The target is a STAS/SEC14 domain-containing protein from a Marinilabiliales bacterium.

Target sequence: MIEKRKDEFGEYLFVKSNSMVNIEDMIAGIQYLENDNSLPRKLRIIEDARSAEVNFSPIDTSELSEHMHKVALKYDYIKHAVIHSNPRNTAMAMLVQKNKKDQNYFLEVFSTFEGAIHWLKNS

Starting nanobody, numbered sequentially along the chain: QVQLQESGGGLVQAGGSLRLSCAVSGITGPIKLRYWYRQAPGKQRELVAIIVGKSMTLYADSAKGRFTISRDNTKNTVYLQMDNLKPEDTAVYYCNAGDGSAQYWGQGTQVTVSS

The two are predicted to dock like this:
Amino acid sequence: MIEKRKDEFGEYLFVKSNSMVNIEDMIAGIQYLENDNSLPRKLRIIEDARSAEVNFSPIDTSELSEHMHKVALKYDYIKHAVIHSNPRNTAMAMLVQKNKKDQNYFLEVFSTFEGAIHWLKNS
Amino acid sequence: QVQLQESGGGLVQAGGSLRLSCAVSGITGPIKLRYWYRQAPGKQRELVAIIVGKSMTLYADSAKGRFTISRDNTKNTVYLQMDNLKPEDTAVYYCNAGDGSAQYWGQGTQVTVSS
């Protein structure tokens, strides 16, 4: 589920993932960001993945990082907070985060919604 | 060559329902993004719904709670279930498929809602 929401800082995306998520689903999400020309150039995303099952390997993180780099060229920046509730999914998200270098795509991993919102508002 | 074919349009009374279908052919790889747009006479084309990947959805405010986008992976087909139709829903409905760099359009199907 994707929703366009507003707060005191403008429009942001809320994403809720409730099913098995593989590399193809993640790339499709990035392709949506590439195709939607109505989104702010300073893009904020909060992704609630606490109910998702992530099904990809560490090898897939390189492919995902290339797509993230490409989409970031469209925006001034992307701030993407991902909320995970289990250690394996958290570790996989952190591997994706570490494969990114000096890109305008800022990915951070959180265990709570409140932590994610605080980061999006203060960084 | 990628081709999209809409079907399921027609004339329906207000409060009624229609199910639109969009079949995709000529694909050599997966197309993950599927869109429904509509264009009423004298108006700009507007987004109705998106399905991203397998089941991630987004709806325009005018469609929320009344329309449902879905896909059948075995038939490479996307659907728009339209319930509680209103005269304001009268438009040509277009499906669109995207892969991040290219978009493909169907020819459109007319939906007419009578009062």

All structures and outcomes here are computed predictions, and none has been tested by experiment.

The first variant makes the replacement G98K in the binder's CDR3, where the glycine only grazes N35 on a helix of the target. It is predicted to bind much more tightly and becomes the parent sequence. The lysine lies against target N35, while the hydrogen bonds from binder Y35 to target N35 and from the backbone of binder D99 to target Q31 disappear. The long side chain probably supplies enough packing to outweigh those losses.

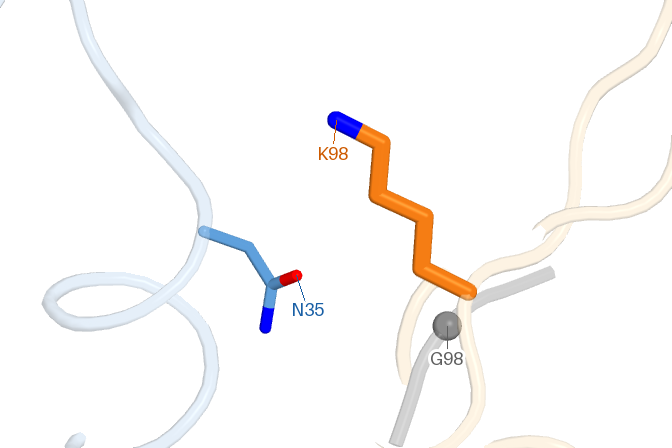
G98K beside target N35, with the old side chain in gray, the new one in orange and the target in blue. These views use one predicted model apiece and draw its polar contacts as dashes; the text goes by what most predictions agree on, which may be fewer bonds.

K98H puts a histidine in place of that lysine against target N35. Predicted binding is weaker, so the lysine stays. The histidine keeps the contact and even adds a hydrogen bond to N35. Elsewhere, binder K32 takes over a salt bridge with target D25 from binder K54 and leaves target A28, while binder L33 leaves target N35. The lost packing may cost more than the hydrogen bond returns.

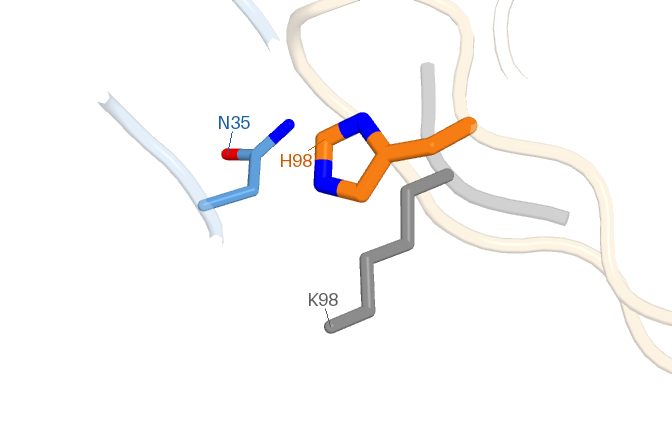
K98H next to target N35.

In CDR2, T57I replaces a threonine whose backbone hydrogen-bonds to the backbone of I2, on a target strand. This variant is predicted to bind far more weakly than the parent sequence. The backbone bond survives, and the only contact lost is between binder M56 and target M1. The contacts do not fully explain so large a drop.

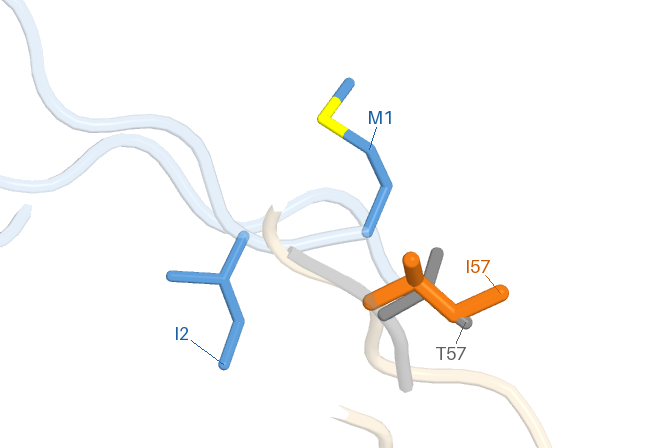
T57I with target M1 and I2.

I50S, also in CDR2, exchanges an isoleucine in light contact with target Y32 for a serine. Modelled binding weakens sharply. The serine makes no lasting contact with the target, which suggests that a sizeable nonpolar side chain beside the tyrosine ring matters more than the light contact implies.

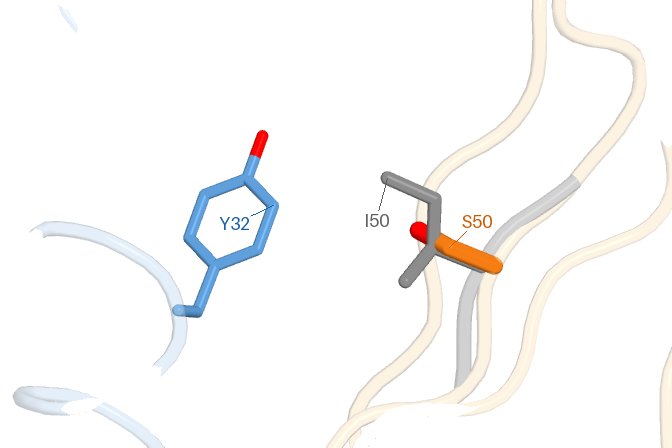
I50S near target Y32.

The next variant combines K54I, T57L, L58H and K98R. In the parent sequence, K54 forms a salt bridge with target D25, T57 pairs with the backbone of target I2, L58 rests on target I2 and K4, and K98 meets target N35. The combination is predicted to bind more weakly and is set aside. I54 only skims target S19, M20 and D25, and H58 hardly reaches target I2. L57 keeps the backbone bond, and R98 adds a hydrogen bond to the backbone of target N35. The thinner contacts at 54 and 58 are plausible causes, but no single replacement can be blamed.

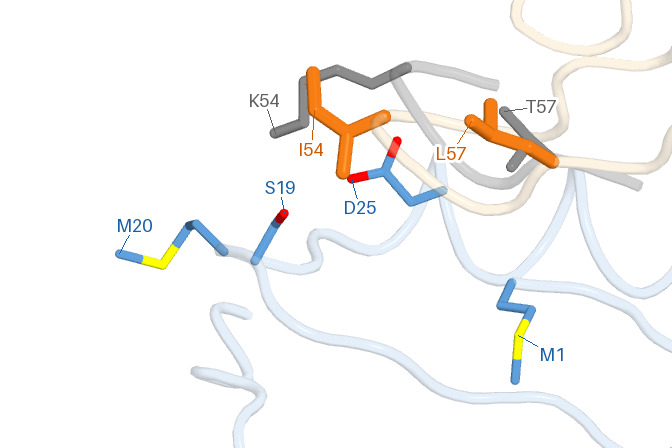
K54I and T57L among target M1, S19, M20 and D25.

Y35N shortens a CDR1 tyrosine that sits just within reach of target N35. The result is much weaker predicted binding, and the binder can no longer be placed reliably on the target. The tyrosine's slight direct contact does not account for this, though its ring may support neighbouring binder side chains.

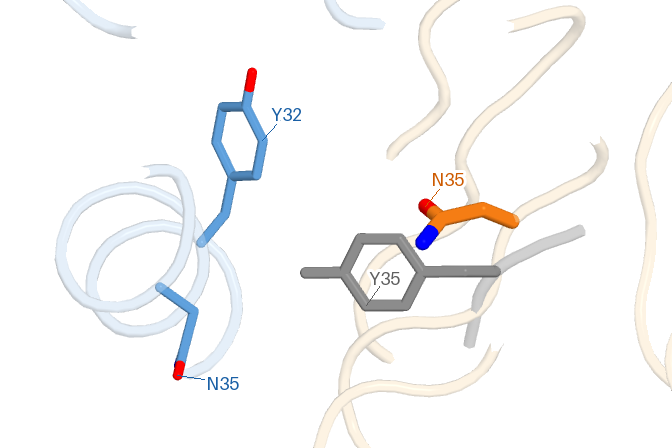
Binder replacement Y35N with the target's Y32 and N35.

G100R introduces an arginine at a CDR3 glycine that brushes target N35. The variant is predicted to bind more weakly, and the glycine is retained. The arginine makes only a glancing contact with target Q31, so it seems to bring bulk and positive charge without finding a useful partner.

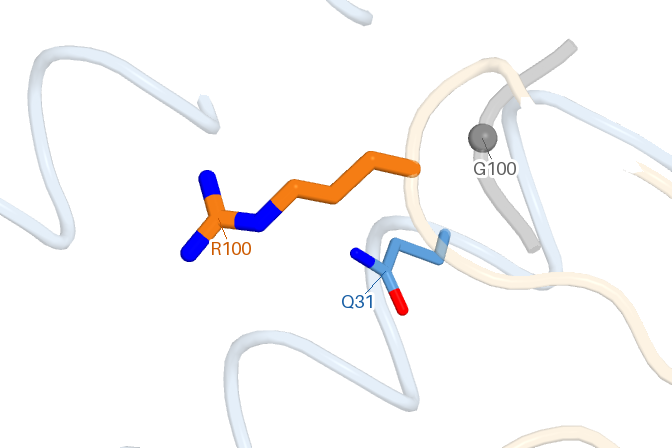
G100R beside target Q31.

K32Y replaces the CDR1 lysine that leans on target A28. This variant is predicted to bind more tightly and takes over as the parent sequence. The binder's new Y32 lies against target E24. In CDR2, K54 gains packing and a backbone hydrogen bond with target D25, and S55 gains a hydrogen bond to target S19, although L58 loses touch with target K4. The flat ring may suit the helix surface better than a flexible lysine, letting CDR2 settle closer to D25.

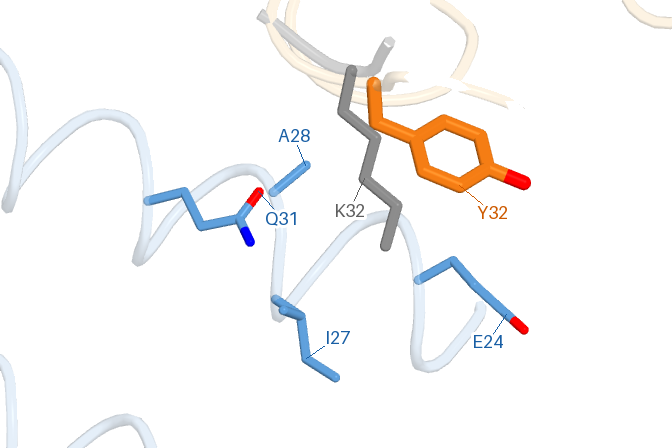
K32Y alongside target E24, I27, A28 and Q31.

I50D places an aspartate where the binder's isoleucine now sits firmly against target Y32. Binding is predicted to be far weaker, with no dependable arrangement of the complex. As with serine, a nonpolar surface is removed, and shielding a short, charged side chain from water probably adds to the cost.

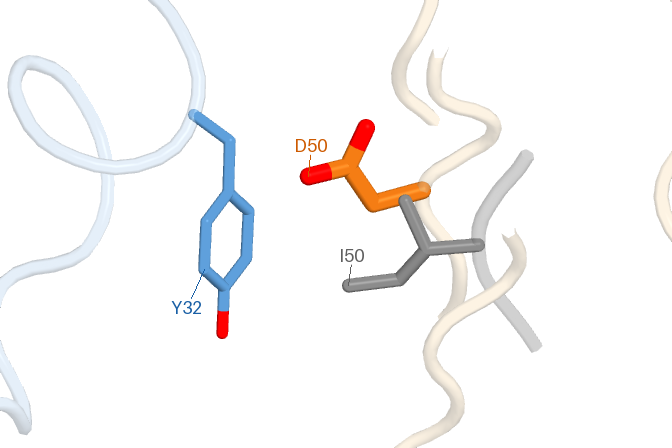
I50D with target Y32.

D99E lengthens a CDR3 aspartate that has no persistent contact with the target. Predicted binding is essentially unchanged, and the parent sequence keeps D99. The glutamate finds no partner either, as would be expected of a side chain facing solvent.

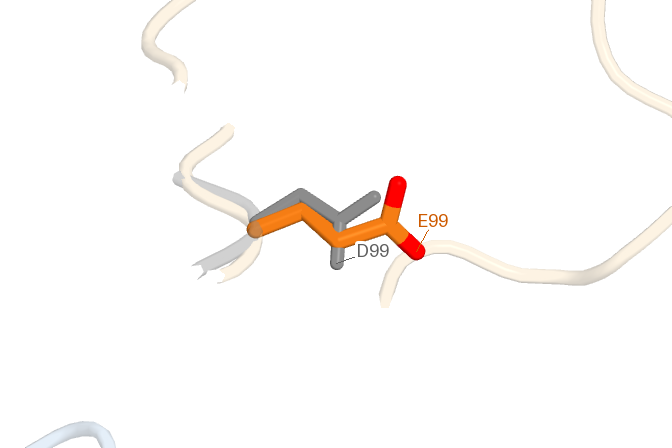
D99E, with no target residue near enough to be drawn.

G29Y, K54H, M56L and S101D are made together. Beforehand, binder G29 and S101 have no regular target contact, K54 engages target D25 through a salt bridge, packing and a backbone hydrogen bond, and M56 spreads over target M1, I2, V15, K16 and S17. Tighter binding is predicted, and all four replacements pass into the parent sequence. H54 trades the salt bridge for a hydrogen bond to D25 and keeps its other contacts there. L56 covers just the hydrophobic M1, I2 and V15, D101 forms a salt bridge with target K70, and Y29 stays clear of the target. The new contacts are chemically well matched, but this variant cannot show which replacement brings the gain.

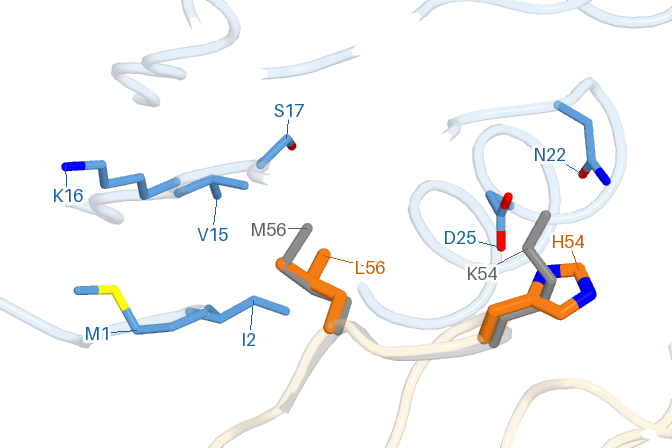
M56L and K54H with target M1, I2, V15, K16, S17, N22 and D25.

Another combination brings I50N, S55L, L56S and K98N. Of the outgoing residues, I50 contacts target Y32, S55 hydrogen-bonds to target S19, L56 covers target M1, I2 and V15, and K98 lies along target N35. The variant is predicted to bind much more weakly, and its position on the target is uncertain. Turning two hydrophobic contact residues into small polar ones is a likely contributor, though their effects cannot be separated from those at 55 and 98.

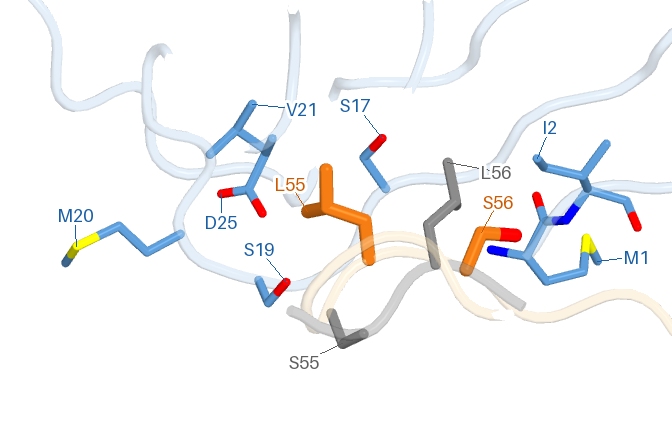
L56S and S55L, with the variant laid onto the parent's pose, near target M1, I2, S17, S19, M20, V21 and D25.

I50K swaps the isoleucine against target Y32 for a lysine. Predicted binding weakens, so I50 remains. The lysine gives up the tyrosine contact and forms a salt bridge with target D36, while binder Y32 picks up target A28. That salt bridge may explain why the penalty is milder than with serine or aspartate, but it apparently cannot substitute for nonpolar packing on the ring.

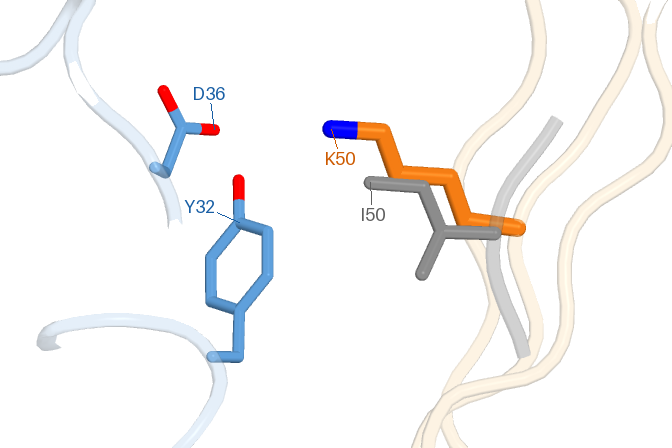
I50K with target Y32 and D36.

G100D puts an aspartate at the CDR3 glycine, which now lightly touches target Q31. The variant is predicted to bind about as tightly as the parent sequence and is not adopted. The aspartate hydrogen-bonds to Q31, but such a bond may yield little if it merely replaces bonds to water. The position seems to accept a small acidic residue more readily than arginine.

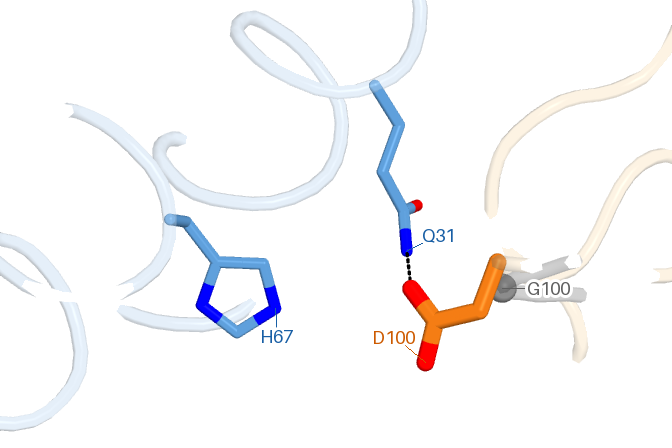
G100D near target Q31 and H67.

G53Y adds an aromatic ring at a CDR2 glycine that lies close to target D25 and A28 with little contact. Computed binding falls steeply, and no trustworthy model of the complex emerges. The loop probably passes too near the helix to leave room for a tyrosine, or it may need a backbone shape that favors glycine.

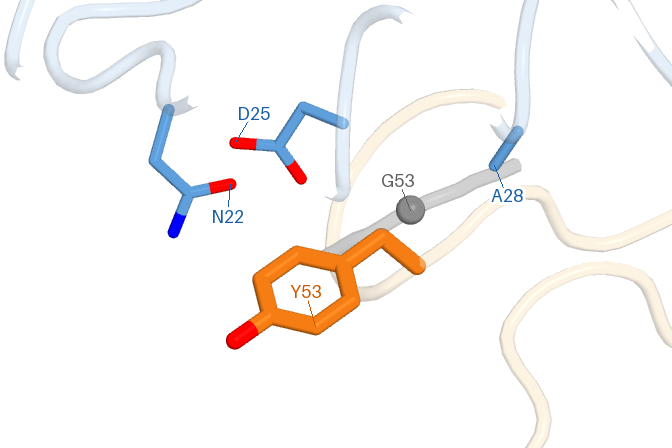
G53Y with target N22, D25 and A28.

L33F enlarges the CDR1 leucine that nestles among target Q31, Y32 and N35. This variant is predicted to bind far more weakly. Its placement is too uncertain for new contacts to be read. Since phenylalanine is also hydrophobic, the likely problem is shape, with a rigid ring failing to fit where the leucine does.

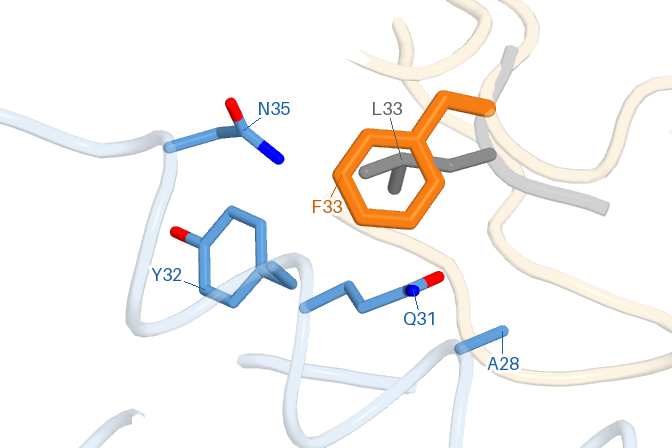
L33F beside target A28, Q31, Y32 and N35.

L33T, Y35D, L56F and T57V alter CDR1 and CDR2 at once. In the parent sequence, L33 sits among target Q31, Y32 and N35, and Y35 grazes the latter two. L56 covers target M1, I2 and V15, and T57 pairs with the backbone of target I2. Much weaker binding is predicted, without a well-defined complex. Positions 33, 35 and 57 have each been sensitive to other replacements made alone, so several changes may contribute, and the effect of F56 itself is unknown.

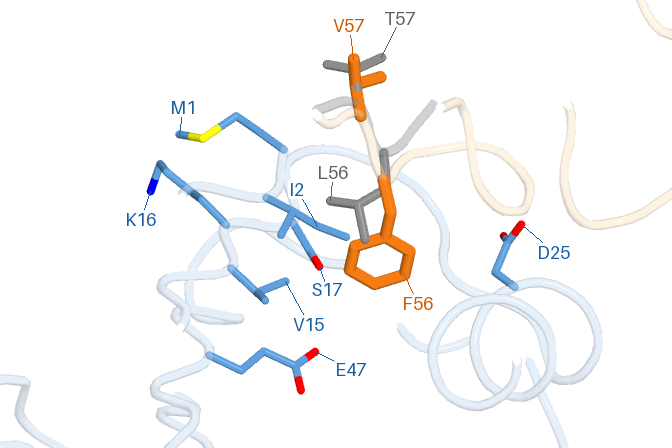
L56F and T57V with target M1, I2, V15, K16, S17, D25 and E47.

D101E extends the CDR3 aspartate that forms a salt bridge with target K70. Predicted binding stays about level, and D101 is kept. The glutamate holds no stable contact with the target, so the salt bridge is lost at no evident cost, suggesting that it contributes little.

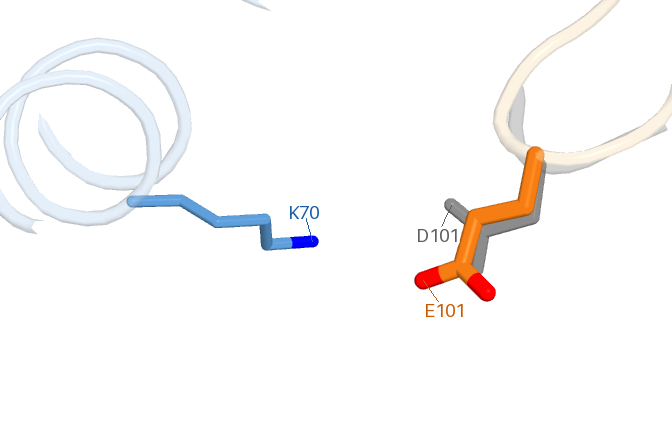
D101E near target K70.

The best design carries G29Y, K32Y, K54H, M56L, G98K and S101D. It is predicted to bind far more tightly than the starting nanobody, and its interface is modelled with confidence.

Final sequence: QVQLQESGGGLVQAGGSLRLSCAVSGITYPIYLRYWYRQAPGKQRELVAIIVGHSLTLYADSAKGRFTISRDNTKNTVYLQMDNLKPEDTAVYYCNAKDGDAQYWGQGTQVTVSS

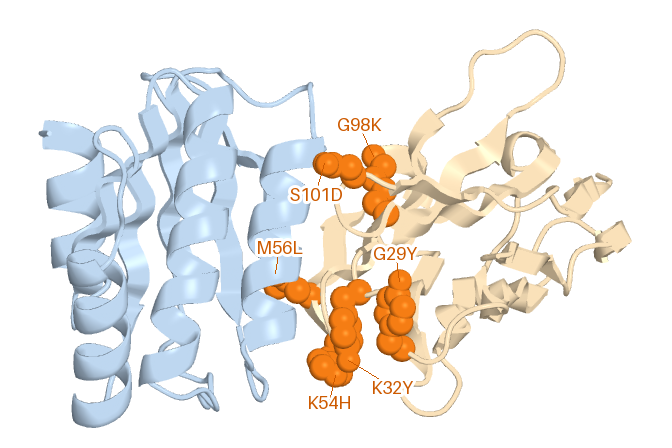
The final complex, with the target in pale blue, the binder in pale orange and the side chains that differ from the start as orange spheres.

The predictions favor a binder that fits closely along the target's helical face from E24 to N35. That means tyrosine at binder position 32 against target E24, leucine at 33 among target Q31, Y32 and N35, isoleucine at 50 against target Y32, and lysine at 98 along target N35. Binder V52, which is never varied, adds nonpolar contact with target A28 and Y32. Tyrosine at binder position 35 and glycine at 53 are worth preserving despite their slight contacts.

The rest of the modelled interface rests mainly on CDR2. Histidine at 54 and serine at 55 offer hydrogen bonds to target D25 and S19. Leucine at 56 covers the hydrophobic patch of target M1, I2 and V15, and leucine at 58 meets target I2 and K4. These four positions are changed only in combinations, so their individual preferences are less certain. Position 57 pairs with the backbone of target I2, and threonine is strongly favored there over isoleucine.

The predictions argue against polar or charged residues at binder position 50, aromatic bulk at 33 or 53, histidine at 98 and arginine at 100. Acidic replacements at 99, 100 and 101, made singly, leave predicted binding about the same, even when a hydrogen bond or salt bridge comes or goes. On this target, an added polar contact appears to be a poor trade for well-fitted packing.